Side-chain changes in a nanobody designed against an archaeal rhodanese-like protein

The target was a rhodanese-like domain-containing protein from a Candidatus Woesearchaeota archaeon.

Target sequence, possibly one domain of the protein: MITKINVQEAKDLILKNKSKSDFVILDVRTMEEYNEEHIPSALNIDIRRDDFDEEIAKLNRKKTYLVHCHSGQRSSRAVELMEEWGFTKLYNVVGLLFGH

The site comprised a loop around Ile47 and Arg48, a helix from Phe52 to Lys58, the nearby Arg61 and Lys62, and a helical stretch from Gln73 to Trp85.

Starting nanobody: QVQLQESGGGLVQAGGSLRLSCAASGRTFGFKTYAWFRQTPGKEREFVAAIVGIGDVLLYADSVKGRLTISRGNAKNTVSLQMNVLKPDDTAVYYCAAFDYQGYNFKYYWGQGTQVTVSS

Co-folded model of the target and the binder:
Amino acid sequence: MITKINVQEAKDLILKNKSKSDFVILDVRTMEEYNEEHIPSALNIDIRRDDFDEEIAKLNRKKTYLVHCHSGQRSSRAVELMEEWGFTKLYNVVGLLFGH
Amino acid sequence: QVQLQESGGGLVQAGGSLRLSCAASGRTFGFKTYAWFRQTPGKEREFVAAIVGIGDVLLYADSVKGRLTISRGNAKNTVSLQMNVLKPDDTAVYYCAAFDYQGYNFKYYWGQGTQVTVSS
Repeated sequence: MITKINVQEAKDLILKNKSKSDFVILDVRTMEEYNEEHIPSALNIDIRRDDFDEEIAKLNRKKTYLVHCHSGQRSSRAVELMEEWGFTKLYNVVGLLFGH
Repeated sequence: QVQLQESGGGLVQAGGSLRLSCAASGRTFGFKTYAWFRQTPGKEREFVAAIVGIGDVLLYADSVKGRLTISRGNAKNTVSLQMNVLKPDDTAVYYCAAFDYQGYNFKYYWGQGTQVTVSS
């Protein structure tokens, strides 16, 4: 199940779940974007890399994932793939998370 | 044009085995990622197994883990699903899928499906 959320909802969920090991923030932007600024503790898997599917396949599908990029376009594609492969607890962040 | 063709389906008694095969055509180098899905009437399509990327990372649904095995076939651009210790609950149409990754755009190509029926 994919739940589309806005930036404020994403911030609230991150705060509520910050100490839970079964909640993962997944940043699908480039490593360069991630290194410039990112949500603390976010896992970075760049959707544009040739090994994106391989790296997604290594994740624990039973966990909850909050998936984001810059504005939502890349993260929307990522959650589609993840849902097809049996990920069931997905939040797709749509909006400018970093406010630039 | 990419085409996927499943084979190996049929009727089998509970506890038995089947081997499904899928051949991909219409792509010079084939695909790095293949998956199997299944669907029973009135239910949504269910993920079964995938073999992912150059590293052959294996992924299985919990319901089939230990009983079903995905592997690349002997023939080029093929994938197989070895199905052991089959149960009536495994009765479904099984679909082969191949994943085409081009930047951040992906597309699954789907086969026509092959029926597997497990009788008690």

Residues are numbered sequentially along each chain, not by an antibody scheme. Every structure and outcome here was computed, and nothing was measured.

At the start, the binder's CDR2 lay against target Asp53, Glu54 and Ala57, its CDR3 reached Ile47, Arg77 and Leu81, and its framework met Arg61, Lys62, Glu84 and Trp85. Each step changed the incumbent, the best binder design so far, and was compared with it.

1. V57L and Y101F were made together. Val57 had rested on target Glu54, Ala57 and Lys58, while Tyr101 had touched Phe52 and hydrogen-bonded to the Ile47 backbone. The variant was about level by the score and was not kept. Leu57 retained the same partners, whereas Phe101 shifted to target Asp53, Leu81 and Trp85, where new packing may have offset the lost bond.

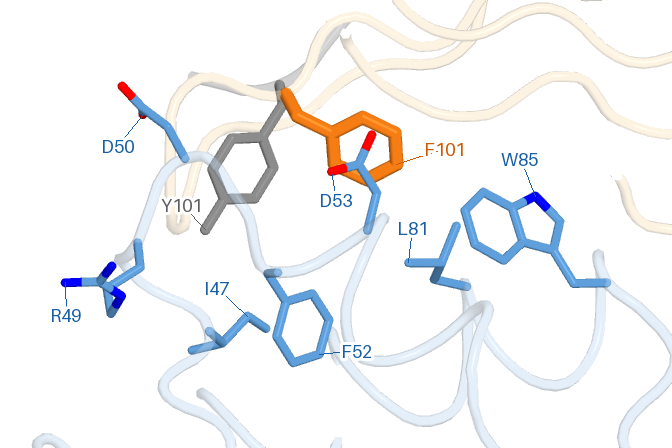
Y101F is shown with the old side chain in gray, the new one in orange, and target residues including Ile47, Phe52, Leu81 and Trp85 in blue. Each close-up shows one of several predicted models, with close polar atoms joined by dashes; a bond that most other predictions lack is treated as absent in the text.

2. T33H was paired with Y104D. Thr33 in CDR1 had hydrogen-bonded to target Asp53, and Tyr104 in CDR3 had lain against Ile47, Arg74 and Arg77. By the score the pair was far inferior, and the binder could not be placed reliably. A short aspartate probably could not cover the ring's footprint, though the bulkier histidine may also have interfered.

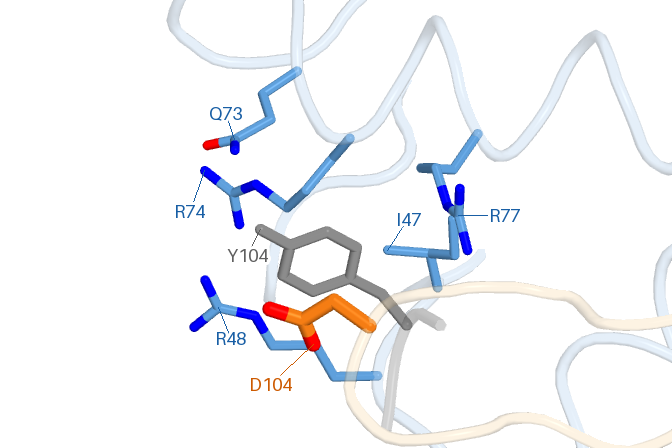
Y104D is laid onto the earlier design's pose, beside target Ile47, Arg74 and Arg77.

3. Y104H and F106L replaced two CDR3 rings. Tyr104 had covered target Ile47, Arg74 and Arg77, and Phe106 had touched Arg77 and Leu81, with a backbone hydrogen bond to Arg77. The result was inferior. His104 reached only target Arg48 and Leu106 only Leu81, suggesting that the smaller side chains left too much of this surface uncovered.

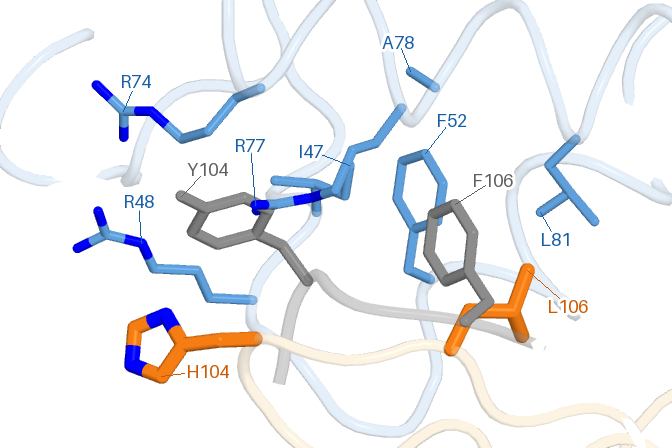
Y104H and F106L appear with target Ile47, Arg48, Arg77 and Leu81.

4. V57K accompanied Y104D, replacing the valine beside target Glu54, Ala57 and Lys58 and the tyrosine on Ile47, Arg74 and Arg77. This variant proved far inferior, with no dependable arrangement of the complex. Suspicion fell on Asp104, shared with step 2, although neither step isolated it.

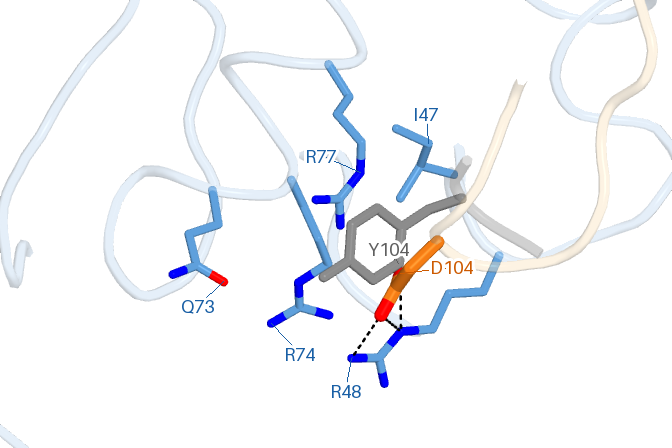
Y104D is shown near target Ile47, Arg48, Arg74 and Arg77.

5. V52T altered a CDR2 valine seated among target Asp53, Glu54, Ala57 and Trp85. The change was far inferior by the score and left the binder's placement uncertain. Threonine has nearly the shape of valine, so the likely cost was burying a hydroxyl where a methyl group had been.

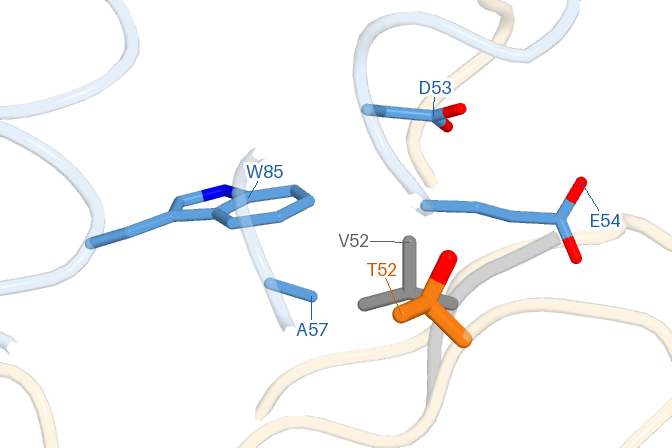
V52T is shown among target Asp53, Glu54, Ala57 and Trp85.

6. V52I added one carbon to the same valine, amid the same target neighbours. It was inferior to the incumbent. Ile52 still touched target Asp53, Glu54 and Trp85, but both it and binder Val57 lost Ala57. The extra bulk may have nudged CDR2 away from the helix.

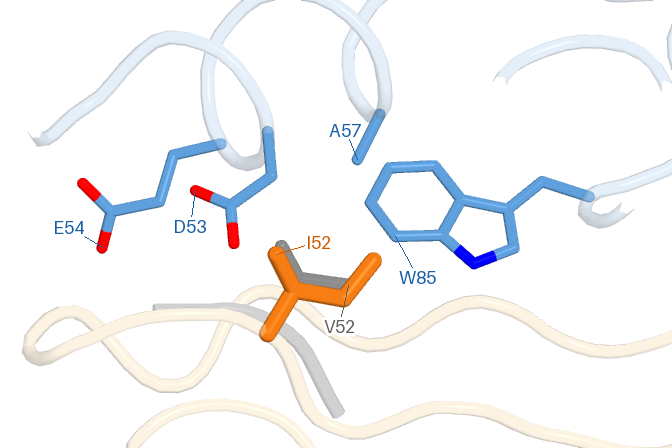
V52I appears with target Asp53, Glu54, Ala57 and Trp85.

7. I54F and G55W put two aromatic rings into CDR2. Binder Ile54 had only grazed target Glu54, to which Gly55 had made a backbone hydrogen bond. The variant was far inferior by the score. Both new residues bonded to Glu54 through their backbones, and Trp55 also leaned on it, so the contacts did not explain the decline.

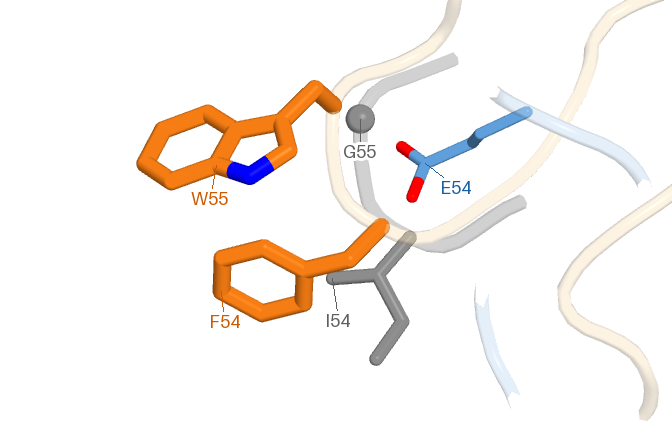
G55W and I54F are shown beside target Glu54.

8. K107I and Y108R changed the end of CDR3. Lys107 had made no lasting target contact, while Tyr108 had touched target Glu84 and hydrogen-bonded to Trp85. Far superior by the score, this variant became the incumbent. Arg108 formed a salt bridge with Glu84, Ile107 found no steady partner, and binder Phe99 gained contact with Trp85. The charge pair was the likeliest cause, though the two changes were not separated.

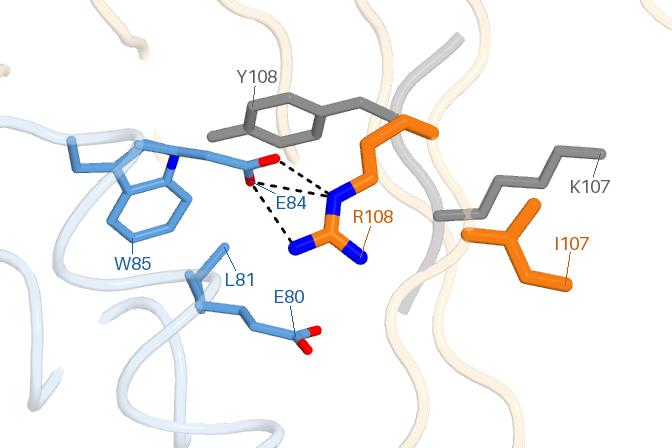
Y108R and K107I appear with target Glu80, Leu81, Glu84 and Trp85.

9. V52Y placed a large ring where valine had met target Asp53, Glu54, Ala57 and Trp85. The outcome was far inferior, and no trustworthy model of the complex emerged. A space that seemed tight for isoleucine presumably could not hold tyrosine.

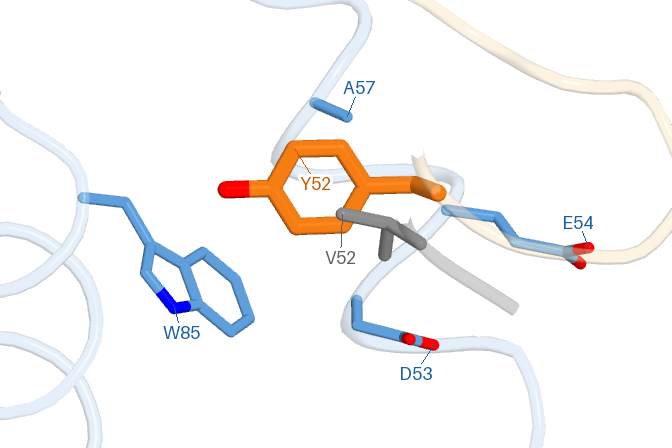
V52Y is shown among target Asp53, Glu54, Ala57 and Trp85.

10. V52P and G53N replaced that valine and the adjacent glycine, which had brushed target Asp53 and Glu54. By the score the pair was far inferior, and its position on the target was unresolved. Proline restricts the backbone and asparagine is less flexible than glycine, so either might have distorted CDR2.

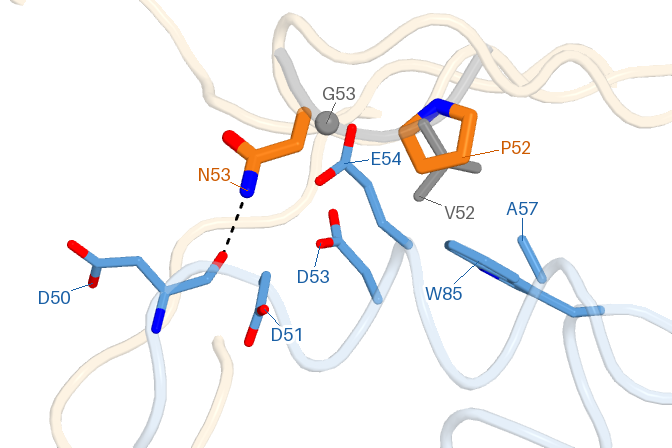
V52P and G53N appear near target Asp50, Asp53, Glu54 and Trp85.

11. F99Y added a hydroxyl to a CDR3 ring that had rested on target Leu81 and Trp85. It was superior by the score and was carried forward. Tyr99 kept both contacts, pressed against target Glu84 and hydrogen-bonded to Glu84 and Trp85, while binder Arg108 gained a salt bridge with Glu80. The hydroxyl apparently found polar partners without sacrificing the ring's packing.

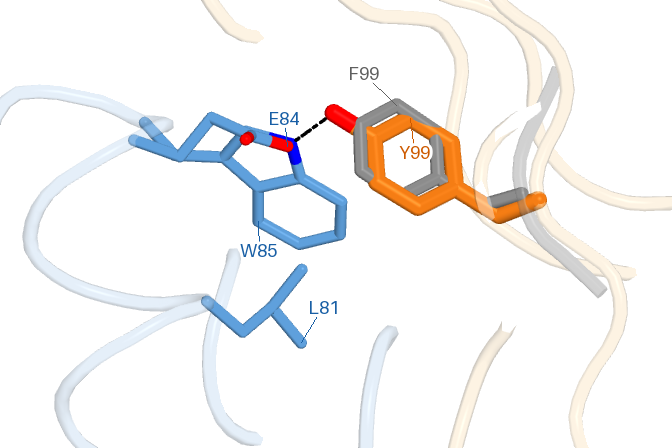
F99Y is shown with target Leu81, Glu84 and Trp85.

12. V52D introduced a carboxylate at the valine bordered by target Asp53, Glu54, Ala57 and Trp85. The variant was far inferior. Asp52 sat close to the like charge of Glu54, binder Gly55 lost its bond to that glutamate, and binder Val57 lost both Glu54 and Ala57. Repulsion probably compounded the loss of nonpolar packing.

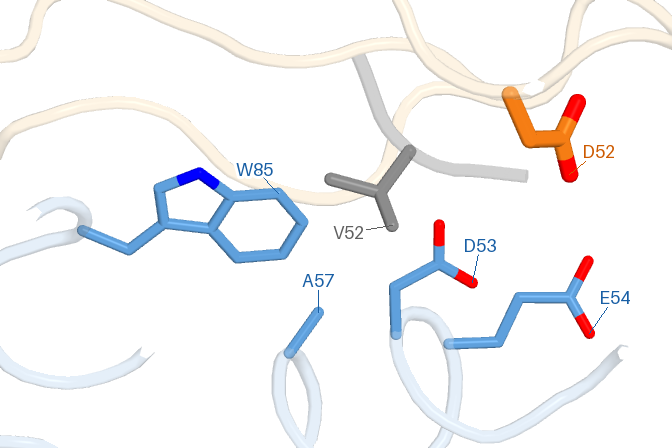
V52D appears beside target Asp53, Glu54, Ala57 and Trp85.

13. V52G removed the side chain that had touched those four target residues. This was inferior by the score. Gly52 made no consistent contact, and binder Gly55 and Val57 lost the same partners as in step 12, while binder Ala50 and Leu58 met target Trp85. A vacancy thus seemed less costly than a buried polar group.

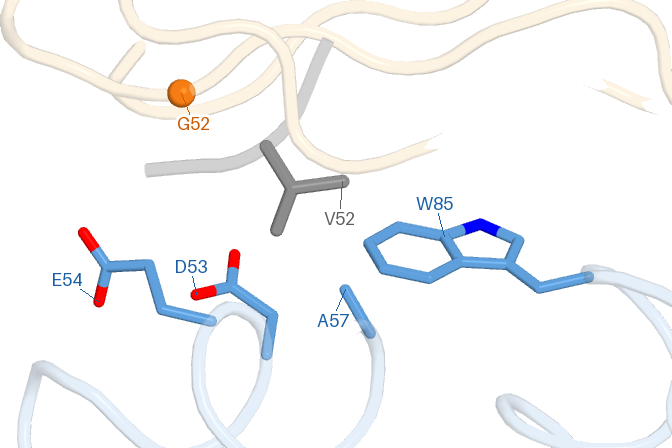
V52G is shown with target Asp53, Glu54, Ala57 and Trp85.

14. Y101K and G103S changed the middle of CDR3. In the incumbent, Tyr101 had touched and hydrogen-bonded to target Asp53, and Gly103 had skimmed Ile47 and Arg48. The pair proved superior, and both changes were kept. Lys101 hydrogen-bonded to the backbone of target Ile47 and Arg49, Ser103 remained peripheral, and binder Phe106 regained Ile47 and Phe52, although contacts with Glu80 and a bond to Arg77 were lost. An amine on a flexible chain plausibly suited the loop's carbonyls, but a contribution from serine could not be excluded.

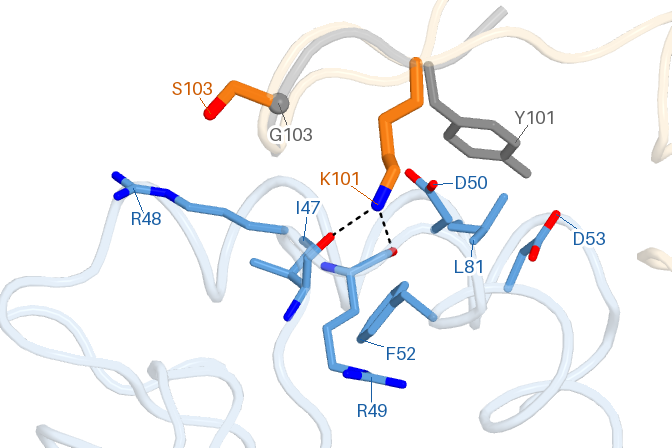
Y101K and G103S appear with target Ile47, Arg48, Arg49 and Asp53.

15. K32R was combined with R108Y. Lys32 in CDR1 had scarcely reached target Asp50, and Arg108 had held its salt bridge with Glu84. The combination was far inferior by the score. Arg32 had no steady partner, Tyr108 only grazed target Leu81 and Glu84, and binder Tyr99 lost its hold on Glu84, although binder Arg45 now paired with it. Together with step 8, this pointed to the value of Arg108, without isolating it.

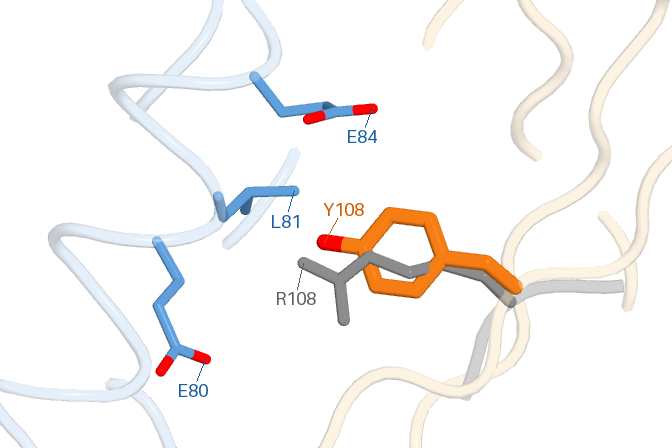
R108Y is shown beside target Glu80, Leu81 and Glu84.

16. G55N came with Y104E. The Gly55 backbone had bonded to target Glu54, while Tyr104 had spread across Ile47, Arg48, Gln73, Arg74 and Arg77, hydrogen-bonding to Gln73. The variant was roughly equal by the score, so the incumbent stood. Asn55 added a side-chain bond to Glu54, and Glu104 kept all of tyrosine's partners except Gln73, forming a salt bridge with Arg48. Glutamate's longer reach may have distinguished it from aspartate, though the accompanying changes and the incumbent also differed.

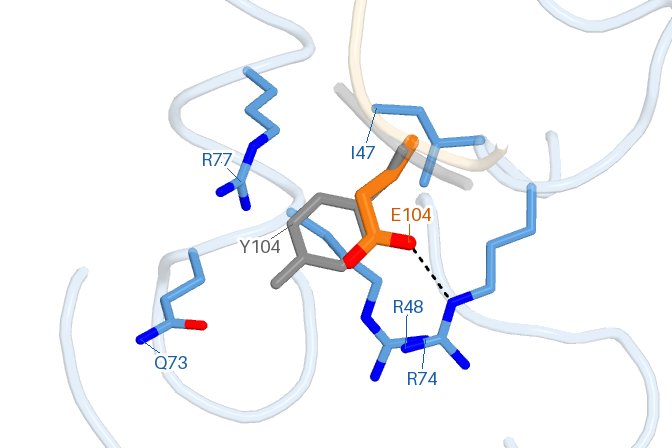
Y104E appears with target Ile47, Arg48, Gln73, Arg74 and Arg77.

The best design was that of step 14, carrying F99Y, Y101K, G103S, K107I and Y108R. It was far superior to the start by the score, and its interface was predicted with confidence.

Final nanobody: QVQLQESGGGLVQAGGSLRLSCAASGRTFGFKTYAWFRQTPGKEREFVAAIVGIGDVLLYADSVKGRLTISRGNAKNTVSLQMNVLKPDDTAVYYCAAYDKQSYNFIRYWGQGTQVTVSS

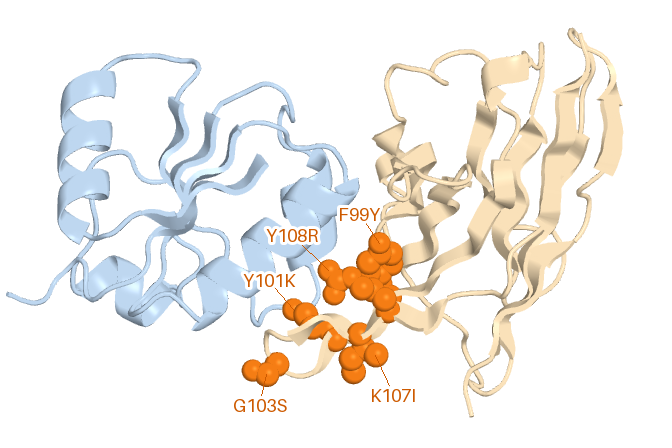
The final complex is shown with the target in pale blue, the binder in pale orange, and side chains that differ from the start as orange spheres.

Against this target, the predictions favored a binder that engaged Glu84 and Trp85, with arginine at binder position 108 for a salt bridge and tyrosine at 99 for packing and hydrogen bonds. Framework Phe37 and Phe47 supported the same patch. Around the target's Ile47 loop, they favored lysine at 101, tested only alongside serine at 103, with Phe106 retained and a side chain at 104 long enough to lie along the target's arginines, such as tyrosine or perhaps glutamate.

At binder position 52, the predictions favored the small, nonpolar valine over every replacement tried, whether larger, smaller, polar or charged. On the weaker evidence of paired changes, they also disfavored aspartate at 104, smaller side chains at both 104 and 106, and aromatic rings at both 54 and 55.